Designing an antibody Fv against a bacterial DUF551 domain-containing protein

The surface covered by this binder was a patch of short strands and their connecting loops, with a small helix at one edge. It offered exposed backbone, acidic side chains, and several aromatic and aliphatic residues. Nothing here was measured: the structures were computed, and each change in binding reflects a model's assessment of the predicted interface.

Target: MTDWTNPTRKPRAYEPVTVQTEKGEEFHGLCWSKARGEFIEPISNSSAESVIGKITGWRYPDPEPDQTPAP

Starting binder: VH: QVQLVQSGAEVKKPGASVKVSCKASGYNFTDSNFHWVRQAPGQGLEWMGTIYRDGGTTNYAQKFQGRVSMTRDTSTSTVYMELSSLRYEDTAVYYCARVGVTTIRTGGRGTFERKYYWGQGTLVTVSS VL: QSVLTQPASVSGSPGQSITISCTGTSSDVGDLNYLSWYQQHPGKAPKLMIYEVSKRASGVSSRFSGSKSGNTASLTISGLQAEDEADYYCFSFVADTPSVFGGGTKLTVL

Predicted starting complex, target first:
Amino acid sequence: MTDWTNPTRKPRAYEPVTVQTEKGEEFHGLCWSKARGEFIEPISNSSAESVIGKITGWRYPDPEPDQTPAP
Amino acid sequence: QVQLVQSGAEVKKPGASVKVSCKASGYNFTDSNFHWVRQAPGQGLEWMGTIYRDGGTTNYAQKFQGRVSMTRDTSTSTVYMELSSLRYEDTAVYYCARVGVTTIRTGGRGTFERKYYWGQGTLVTVSS
Amino acid sequence: QSVLTQPASVSGSPGQSITISCTGTSSDVGDLNYLSWYQQHPGKAPKLMIYEVSKRASGVSSRFSGSKSGNTASLTISGLQAEDEADYYCFSFVADTPSVFGGGTKLTVL
């Protein structure tokens, strides 16, 4: 079981985090935007919750083990 | 395979403005944000700013603040960069670059897929 | 403004490995977590090679790899080939912060 930090406590701004949604899904590669006061997808500047739903927890990730190959 | 088509080369006088267009084709324009980058002859790449997918929010490099305006027109799938008060040092090739970000959901795990594309470049020459 | 510092040039012989460095400052958009590497041949638009420090872009040879240690990112090209001769740029991007390219590194294959 992975321990999740409650979103009332914020991660360091612009540092990659993994989040969990209220549906139990995990999403990697998001960050906290200090300027917007919300989690964002940092490349698109999209509000994370508008794309993936309500965030119920976050954590700093382990190092990413793989590179995604071309289709 | 170029998926961004920029407007043609321009010759401008100092003090004028130039507006470069970048038309995206074959993709969902509204899911993309766009960078504008320039390269003066013999020089490196210089980021000018970004216009984001979510309502056209912009972020400009400090050097260009007050001289650059980036806009988009969803009806024509086109982004624009306008640079005013042109100087000789603004002679450069101007590129637009598109970054698309999509969500892939599989088995309770989500990832983001990113696609990057560059336009062919637009030469702007500032000359008397 | 942010500065990403690259060596002006590097060189190697066919079949060798070379590494190009990109060093950021601690106070700017030099957050290396979202650093990309671009290859540019003369007269052509830049081509994305590596994104998010170490992820290869679609269609990029496994000869290209990226890494980060402290405030320095590295692009490593193994098995050098003549077509690798180009300019290479690092680029740090995070939304809501200024983005910046490194000054570029000319790779010569001797």

Residues are numbered sequentially along each chain, not by an antibody numbering scheme. Binder residues carry VH or VL, and unprefixed residues belong to the target. At the start, CDR-H3 ran along E25 to H28 and reached E41 and I43, while VL covered Y14, P16 and P42. The baseline means the best design so far, initially the starting binder.

1. Introducing VL N33→F and VL K55→R increased the predicted affinity for the target. In CDR-L1, VL N33 had rested against P16, and the larger ring reached E15 as well. VL R55, in CDR-L2, only grazed the target's tail, as the lysine had. Elsewhere, VH R114 gained a hydrogen bond to the G29 backbone. Wider coverage of the loop may have helped, but neither mutation was tested alone. Both were carried forward.

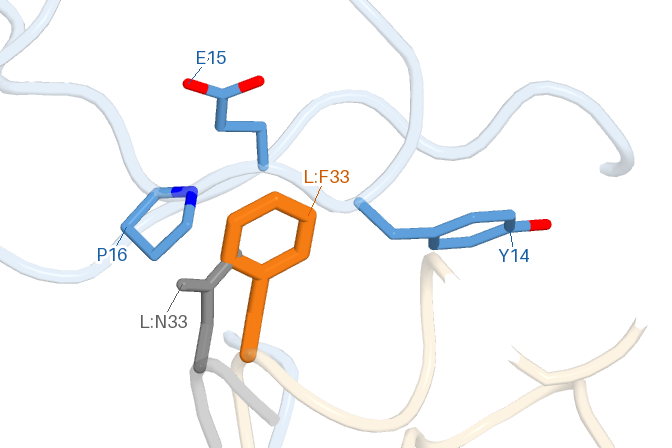
VL N33→F beside Y14, E15 and P16, with the old side chain gray, the new one orange and target residues blue. Only one of the repeated predictions is pictured each time, with dashes for its possible hydrogen bonds; the discussion ignores those that don't recur across predictions.

2. In terms of predicted binding, VH G110→S, VH Y116→A and VL F33→N together were a large step backward from the baseline. In CDR-H3, VH G110 had formed a backbone hydrogen bond with E26, and VH Y116 had brushed I43. VL F33 had covered E15 and P16. The variant could not be placed reliably on the target, so there were no new contacts to explain the loss.

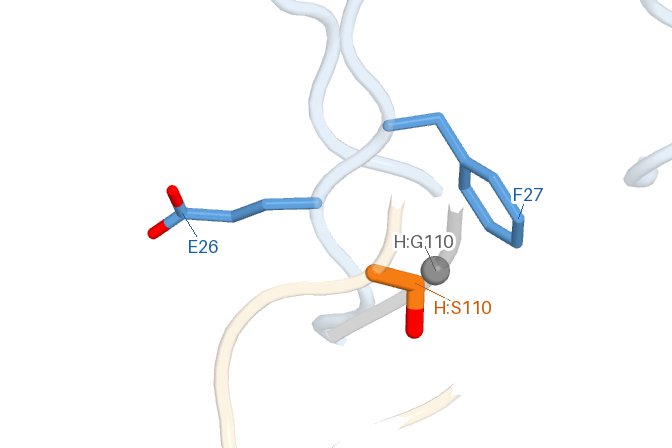
VH G110→S near E26 and F27.

3. The pair VL R55→K and VL V94→T was expected to weaken the complex greatly. In CDR-L3, VL V94 had lain against Y14, whereas threonine held no lasting contact. VL T97 also lost Y14, and VL A95 lost P42. Threonine resembles valine but swaps a methyl for a hydroxyl, which may suit an aromatic neighbor less well. Position VL 55, which lost only a glancing contact, seemed the less likely cause.

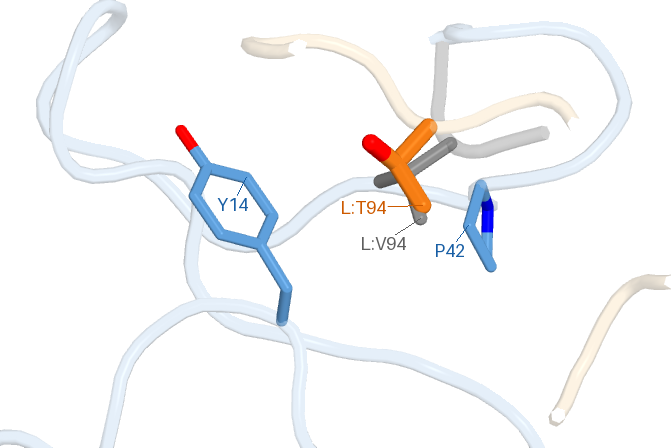
VL V94→T near Y14 and P42.

4. The thing to know about VH Y52→L with VH R109→Y is that the pair weakened the modelled interaction. In CDR-H2, leucine kept the tyrosine's contact with N45. In CDR-H3, VH R109 had made a salt bridge with E26 and a hydrogen bond to H28, while its replacement merely leaned on E26. Losing a positive charge beside a carboxylate was a plausible cost, though VL A95 also lost P42.

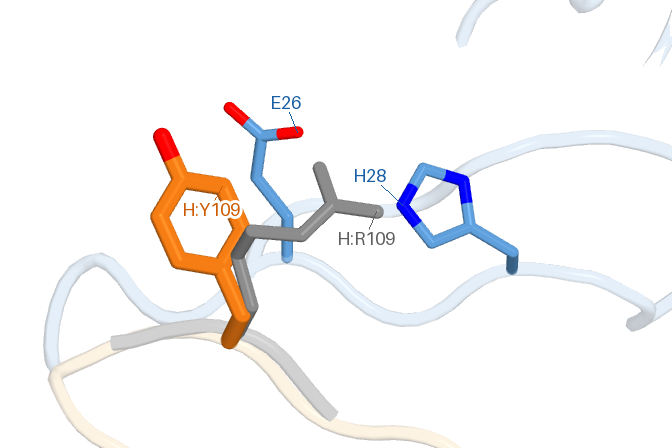
VH R109→Y near E26 and H28.

5. Computationally, the binder carrying VH F112→M and VL Y34→T bound very unfavorably compared with the baseline. VH F112, in CDR-H3, had nestled among F27, L30, E41 and I52, and methionine no longer reached I52. In CDR-L1, threonine kept P42 and added I43, but gave up the tyrosine's contact with P16 and its hydrogen bond to the Y14 backbone. New contacts elsewhere apparently did not make up for two lost rings.

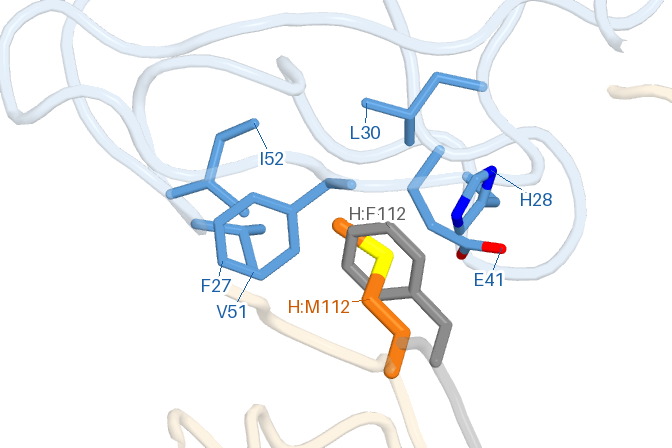
VH F112→M among F27, H28, L30, E41, V51 and I52.

6. With VH F112→Y and VL F33→N, the binder was predicted to bind much less strongly. No trustworthy arrangement of the complex emerged, so the fate of the VH F112 cluster and of the VL contacts with E15 and P16 was unknown. A hydroxyl might be hard to accommodate in that largely nonpolar site, but this remained conjecture.

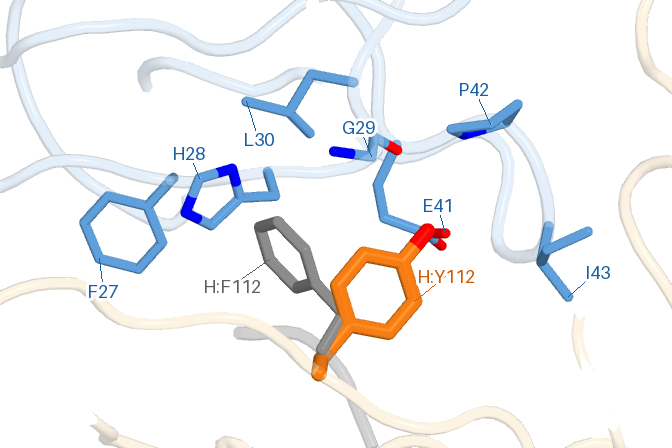
VH F112→Y, laid onto the earlier design's pose, near F27, L30, E41 and I43.

7. Introducing VH G108→Y and VH F112→M sharply decreased the predicted affinity. Tyrosine preserved the glycine's backbone hydrogen bond with E26 and added no contact, while neighboring VH R109 lost its hydrogen bond to H28. Methionine touched only L30 and E41, missing both F27 and I52. As in design 5, a flexible chain seemed to fill this site less well than a flat ring.

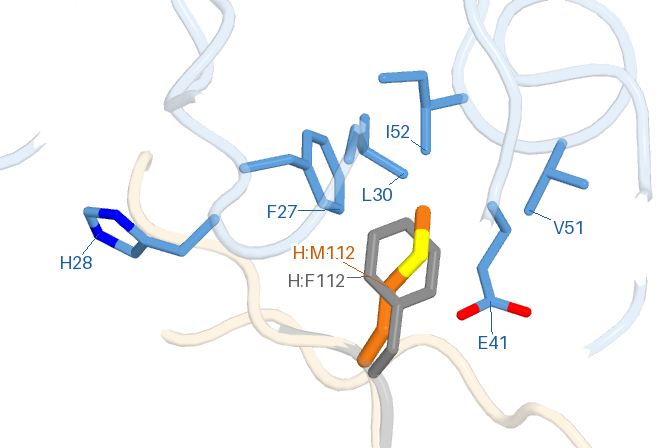
VH F112→M among F27, L30, E41 and I52.

8. For predicted binding, VH G110→S with VH R114→N was a major setback. Serine kept the backbone bond to E26, added one to H28 and touched F27, although VH G108 lost its own bond to E26. In CDR-H3, VH R114 had formed a salt bridge with E41 and a hydrogen bond to the G29 backbone. The short, neutral asparagine retained only the contact with I43, making lost reach and charge a reasonable suspect.

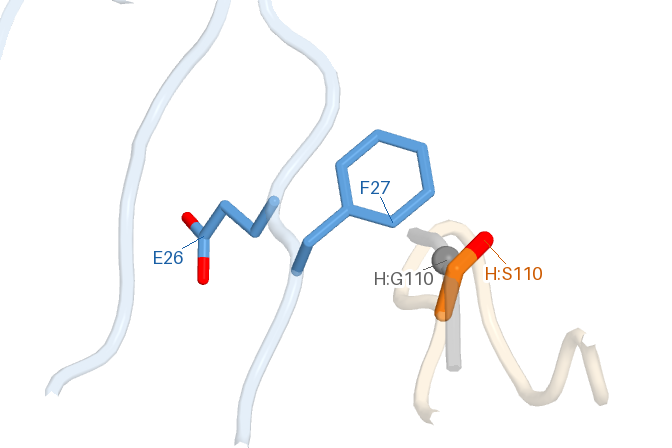
VH G110→S beside E26 and F27.

9. Together, VH R114→Q and VL F33→L were expected to leave the complex much weaker. Glutamine still met I43, but replaced the E41 salt bridge with a neutral hydrogen bond and missed G29. Leucine kept P16 without E15. In CDR-H2, VH D54 gained a salt bridge with R36, while VH R53 lost S44 and S46. The result again suggested that charge mattered at VH 114.

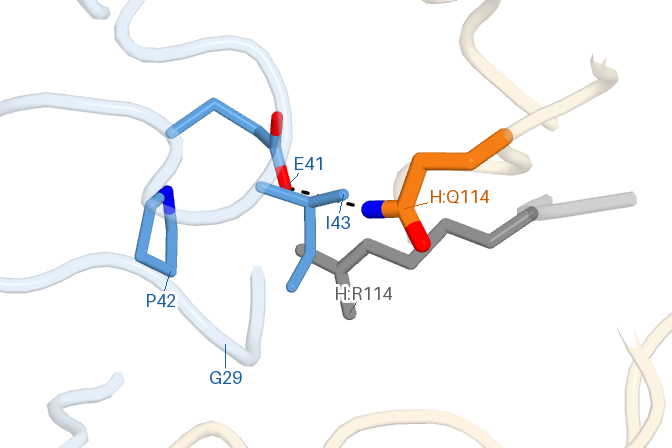
VH R114→Q near G29, E41, P42 and I43.

10. The combination of VH G100→E and VH R114→K strengthened the modelled interaction. Lysine kept the E41 salt bridge and the I43 contact, fitting the idea that a cation suited this position. It lost the G29 hydrogen bond, however, and VH 100, also in CDR-H3, had no persistent target contact before or after. With hydrogen bonds lost elsewhere too, the contacts did not explain the gain. Both mutations joined the baseline.

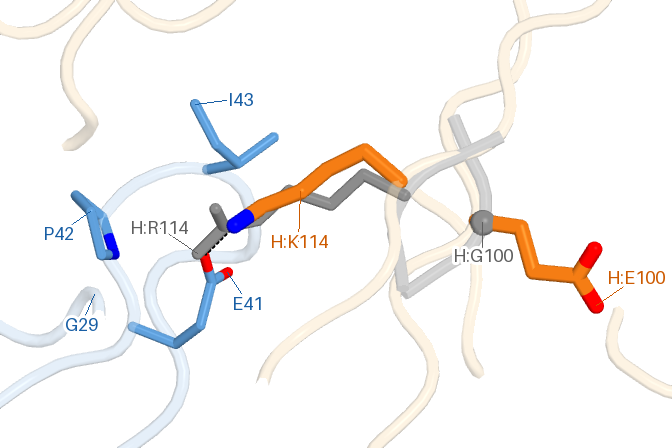
VH R114→K and VH G100→E, shown with G29, E41, P42 and I43.

11. In the calculations, the binder carrying VH V101→S, VH R105→M and VL F33→N bound far less favorably than the baseline. In CDR-H3, serine traded valine's packing against E41, I43 and S44 for a hydrogen bond to E41. Methionine stayed against E25 and F27 but could not replace arginine's salt bridge with E25. VL N33 touched only P16. VH K114 also lost its bridge to E41, so two charge pairs disappeared at once.

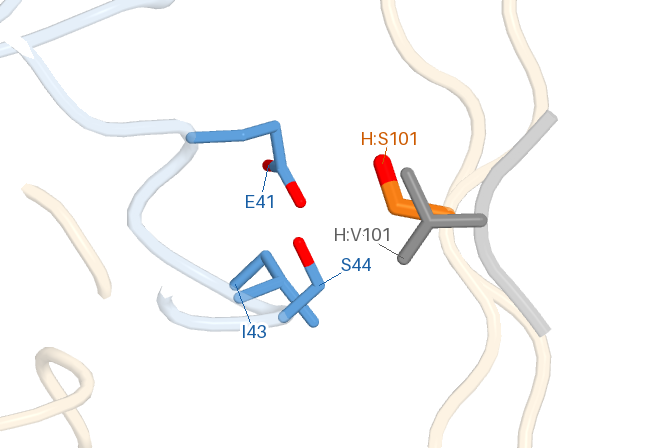
VH V101→S near E41, I43 and S44.

12. Given VH D54→Y, VH F112→L and VL E52→V, the binder was predicted to hold the target far more weakly. VH D54 had only skimmed N45, and VL E52, in CDR-L2, had no regular target contact. The model could not settle on a binding geometry. Suspicion fell on VH F112, the only well-engaged residue of the three, though the others could have affected loop shape.

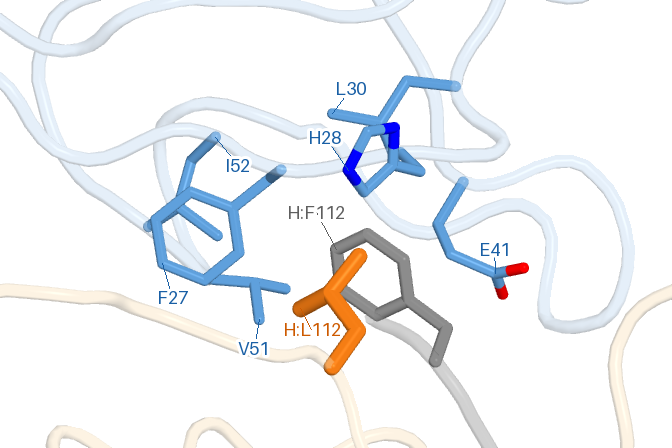
VH F112→L among F27, L30, E41 and I52.

13. Introducing VH V101→S, VH Y116→I and VL F33→N increased the predicted affinity. This time serine hydrogen-bonded to E41 while keeping I43 and S44, and VL N33 reached both E15 and P16. VH I116 gave up the tyrosine's faint touch on I43. VH F112 added H28, although VH K114 lost its salt bridge. Design 11 shared two of these mutations, so the contrast pointed to keeping VH R105, gaining VH I116, or both. All three mutations were carried forward.

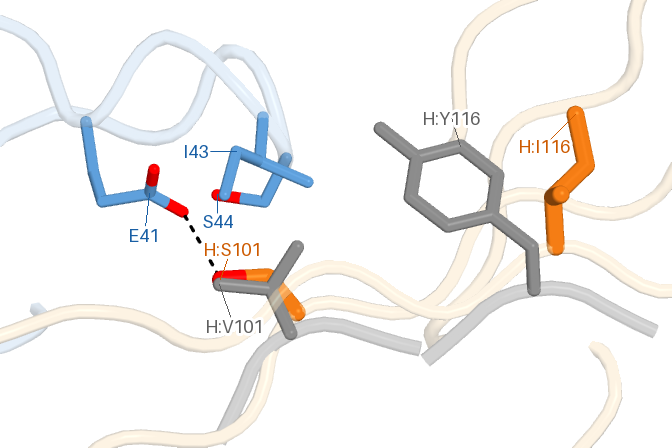
VH V101→S and VH Y116→I, shown with E41, I43 and S44.

14. In terms of predicted binding, VH N33→S with VH S101→A was a step backward. In CDR-H1, asparagine had hydrogen-bonded to the backbone of both I43 and S44, whereas the shorter serine reached only S44. Alanine, lacking a hydroxyl, lost the E41 hydrogen bond and the S44 contact, keeping just I43. Trimming both side chains probably loosened the grip on this loop.

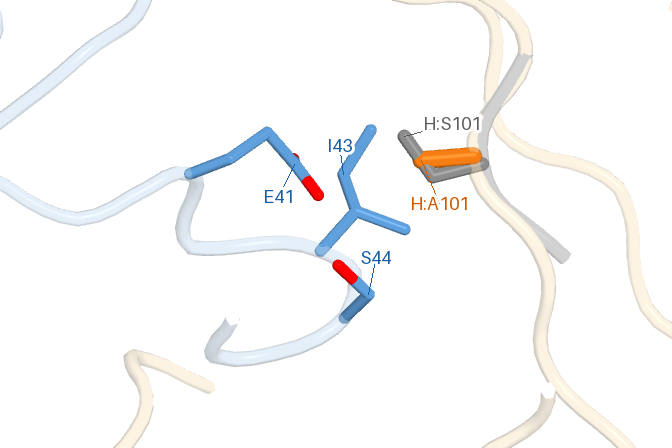
VH S101→A near E41, I43 and S44.

15. The set VH S101→I, VH T103→D and VH R105→K was expected to weaken the complex severely. The binder's position was too uncertain to assign contacts. Isoleucine removed the hydroxyl that had bonded to E41, aspartate put a charge where threonine had grazed F27 and V51, and lysine shortened the partner of E25. Any of these might have contributed.

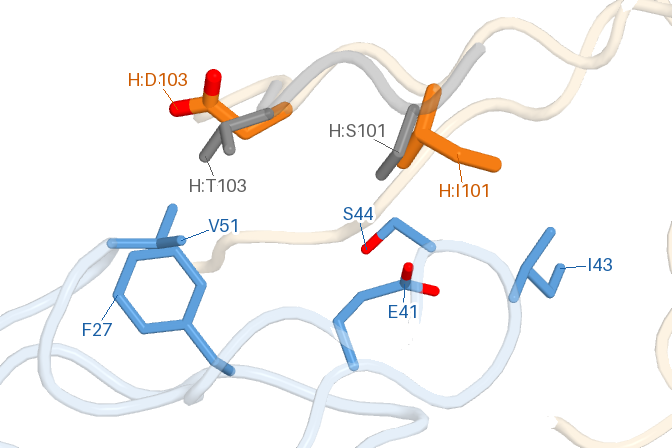
VH S101→I and VH T103→D near F27, E41, I43, S44 and V51.

The best binder overall was design 13, predicted to bind far better than the start and with a confidently modelled interface. It carried VH G100→E, VH V101→S, VH R114→K, VH Y116→I and VL K55→R, with VL 33 back at asparagine.

Final binder: VH: QVQLVQSGAEVKKPGASVKVSCKASGYNFTDSNFHWVRQAPGQGLEWMGTIYRDGGTTNYAQKFQGRVSMTRDTSTSTVYMELSSLRYEDTAVYYCARVESTTIRTGGRGTFEKKIYWGQGTLVTVSS VL: QSVLTQPASVSGSPGQSITISCTGTSSDVGDLNYLSWYQQHPGKAPKLMIYEVSRRASGVSSRFSGSKSGNTASLTISGLQAEDEADYYCFSFVADTPSVFGGGTKLTVL

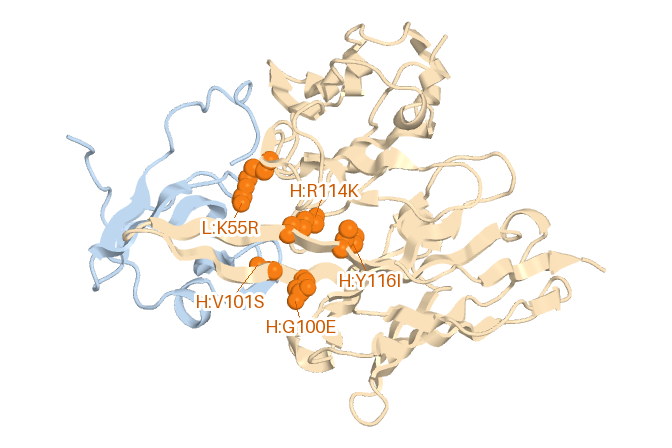
The final complex, with the target pale blue, the binder pale orange and side chains that differ from the start as orange spheres.

What the target wanted had to be inferred from combined mutations. The predictions favored phenylalanine at VH 112, among F27, L30, E41 and I52, and arginines at VH 105 and VH 109, facing E25 and E26. They favored keeping glycines at VH 108 and VH 110, where the backbone paired with the target's strand. Near E41 and I43, they favored serine at VH 101, asparagine at VH 33 and a cation at VH 114, although the final lysine made no salt bridge. Around Y14 and P16, they favored VL Y34 and a nonpolar VL V94, while VL 33 accepted asparagine or phenylalanine. On these predictions, the changes to avoid were replacing the VH F112 ring, even with tyrosine, neutralizing the CDR-H3 cations, and putting threonine at VL 34 or VL 94.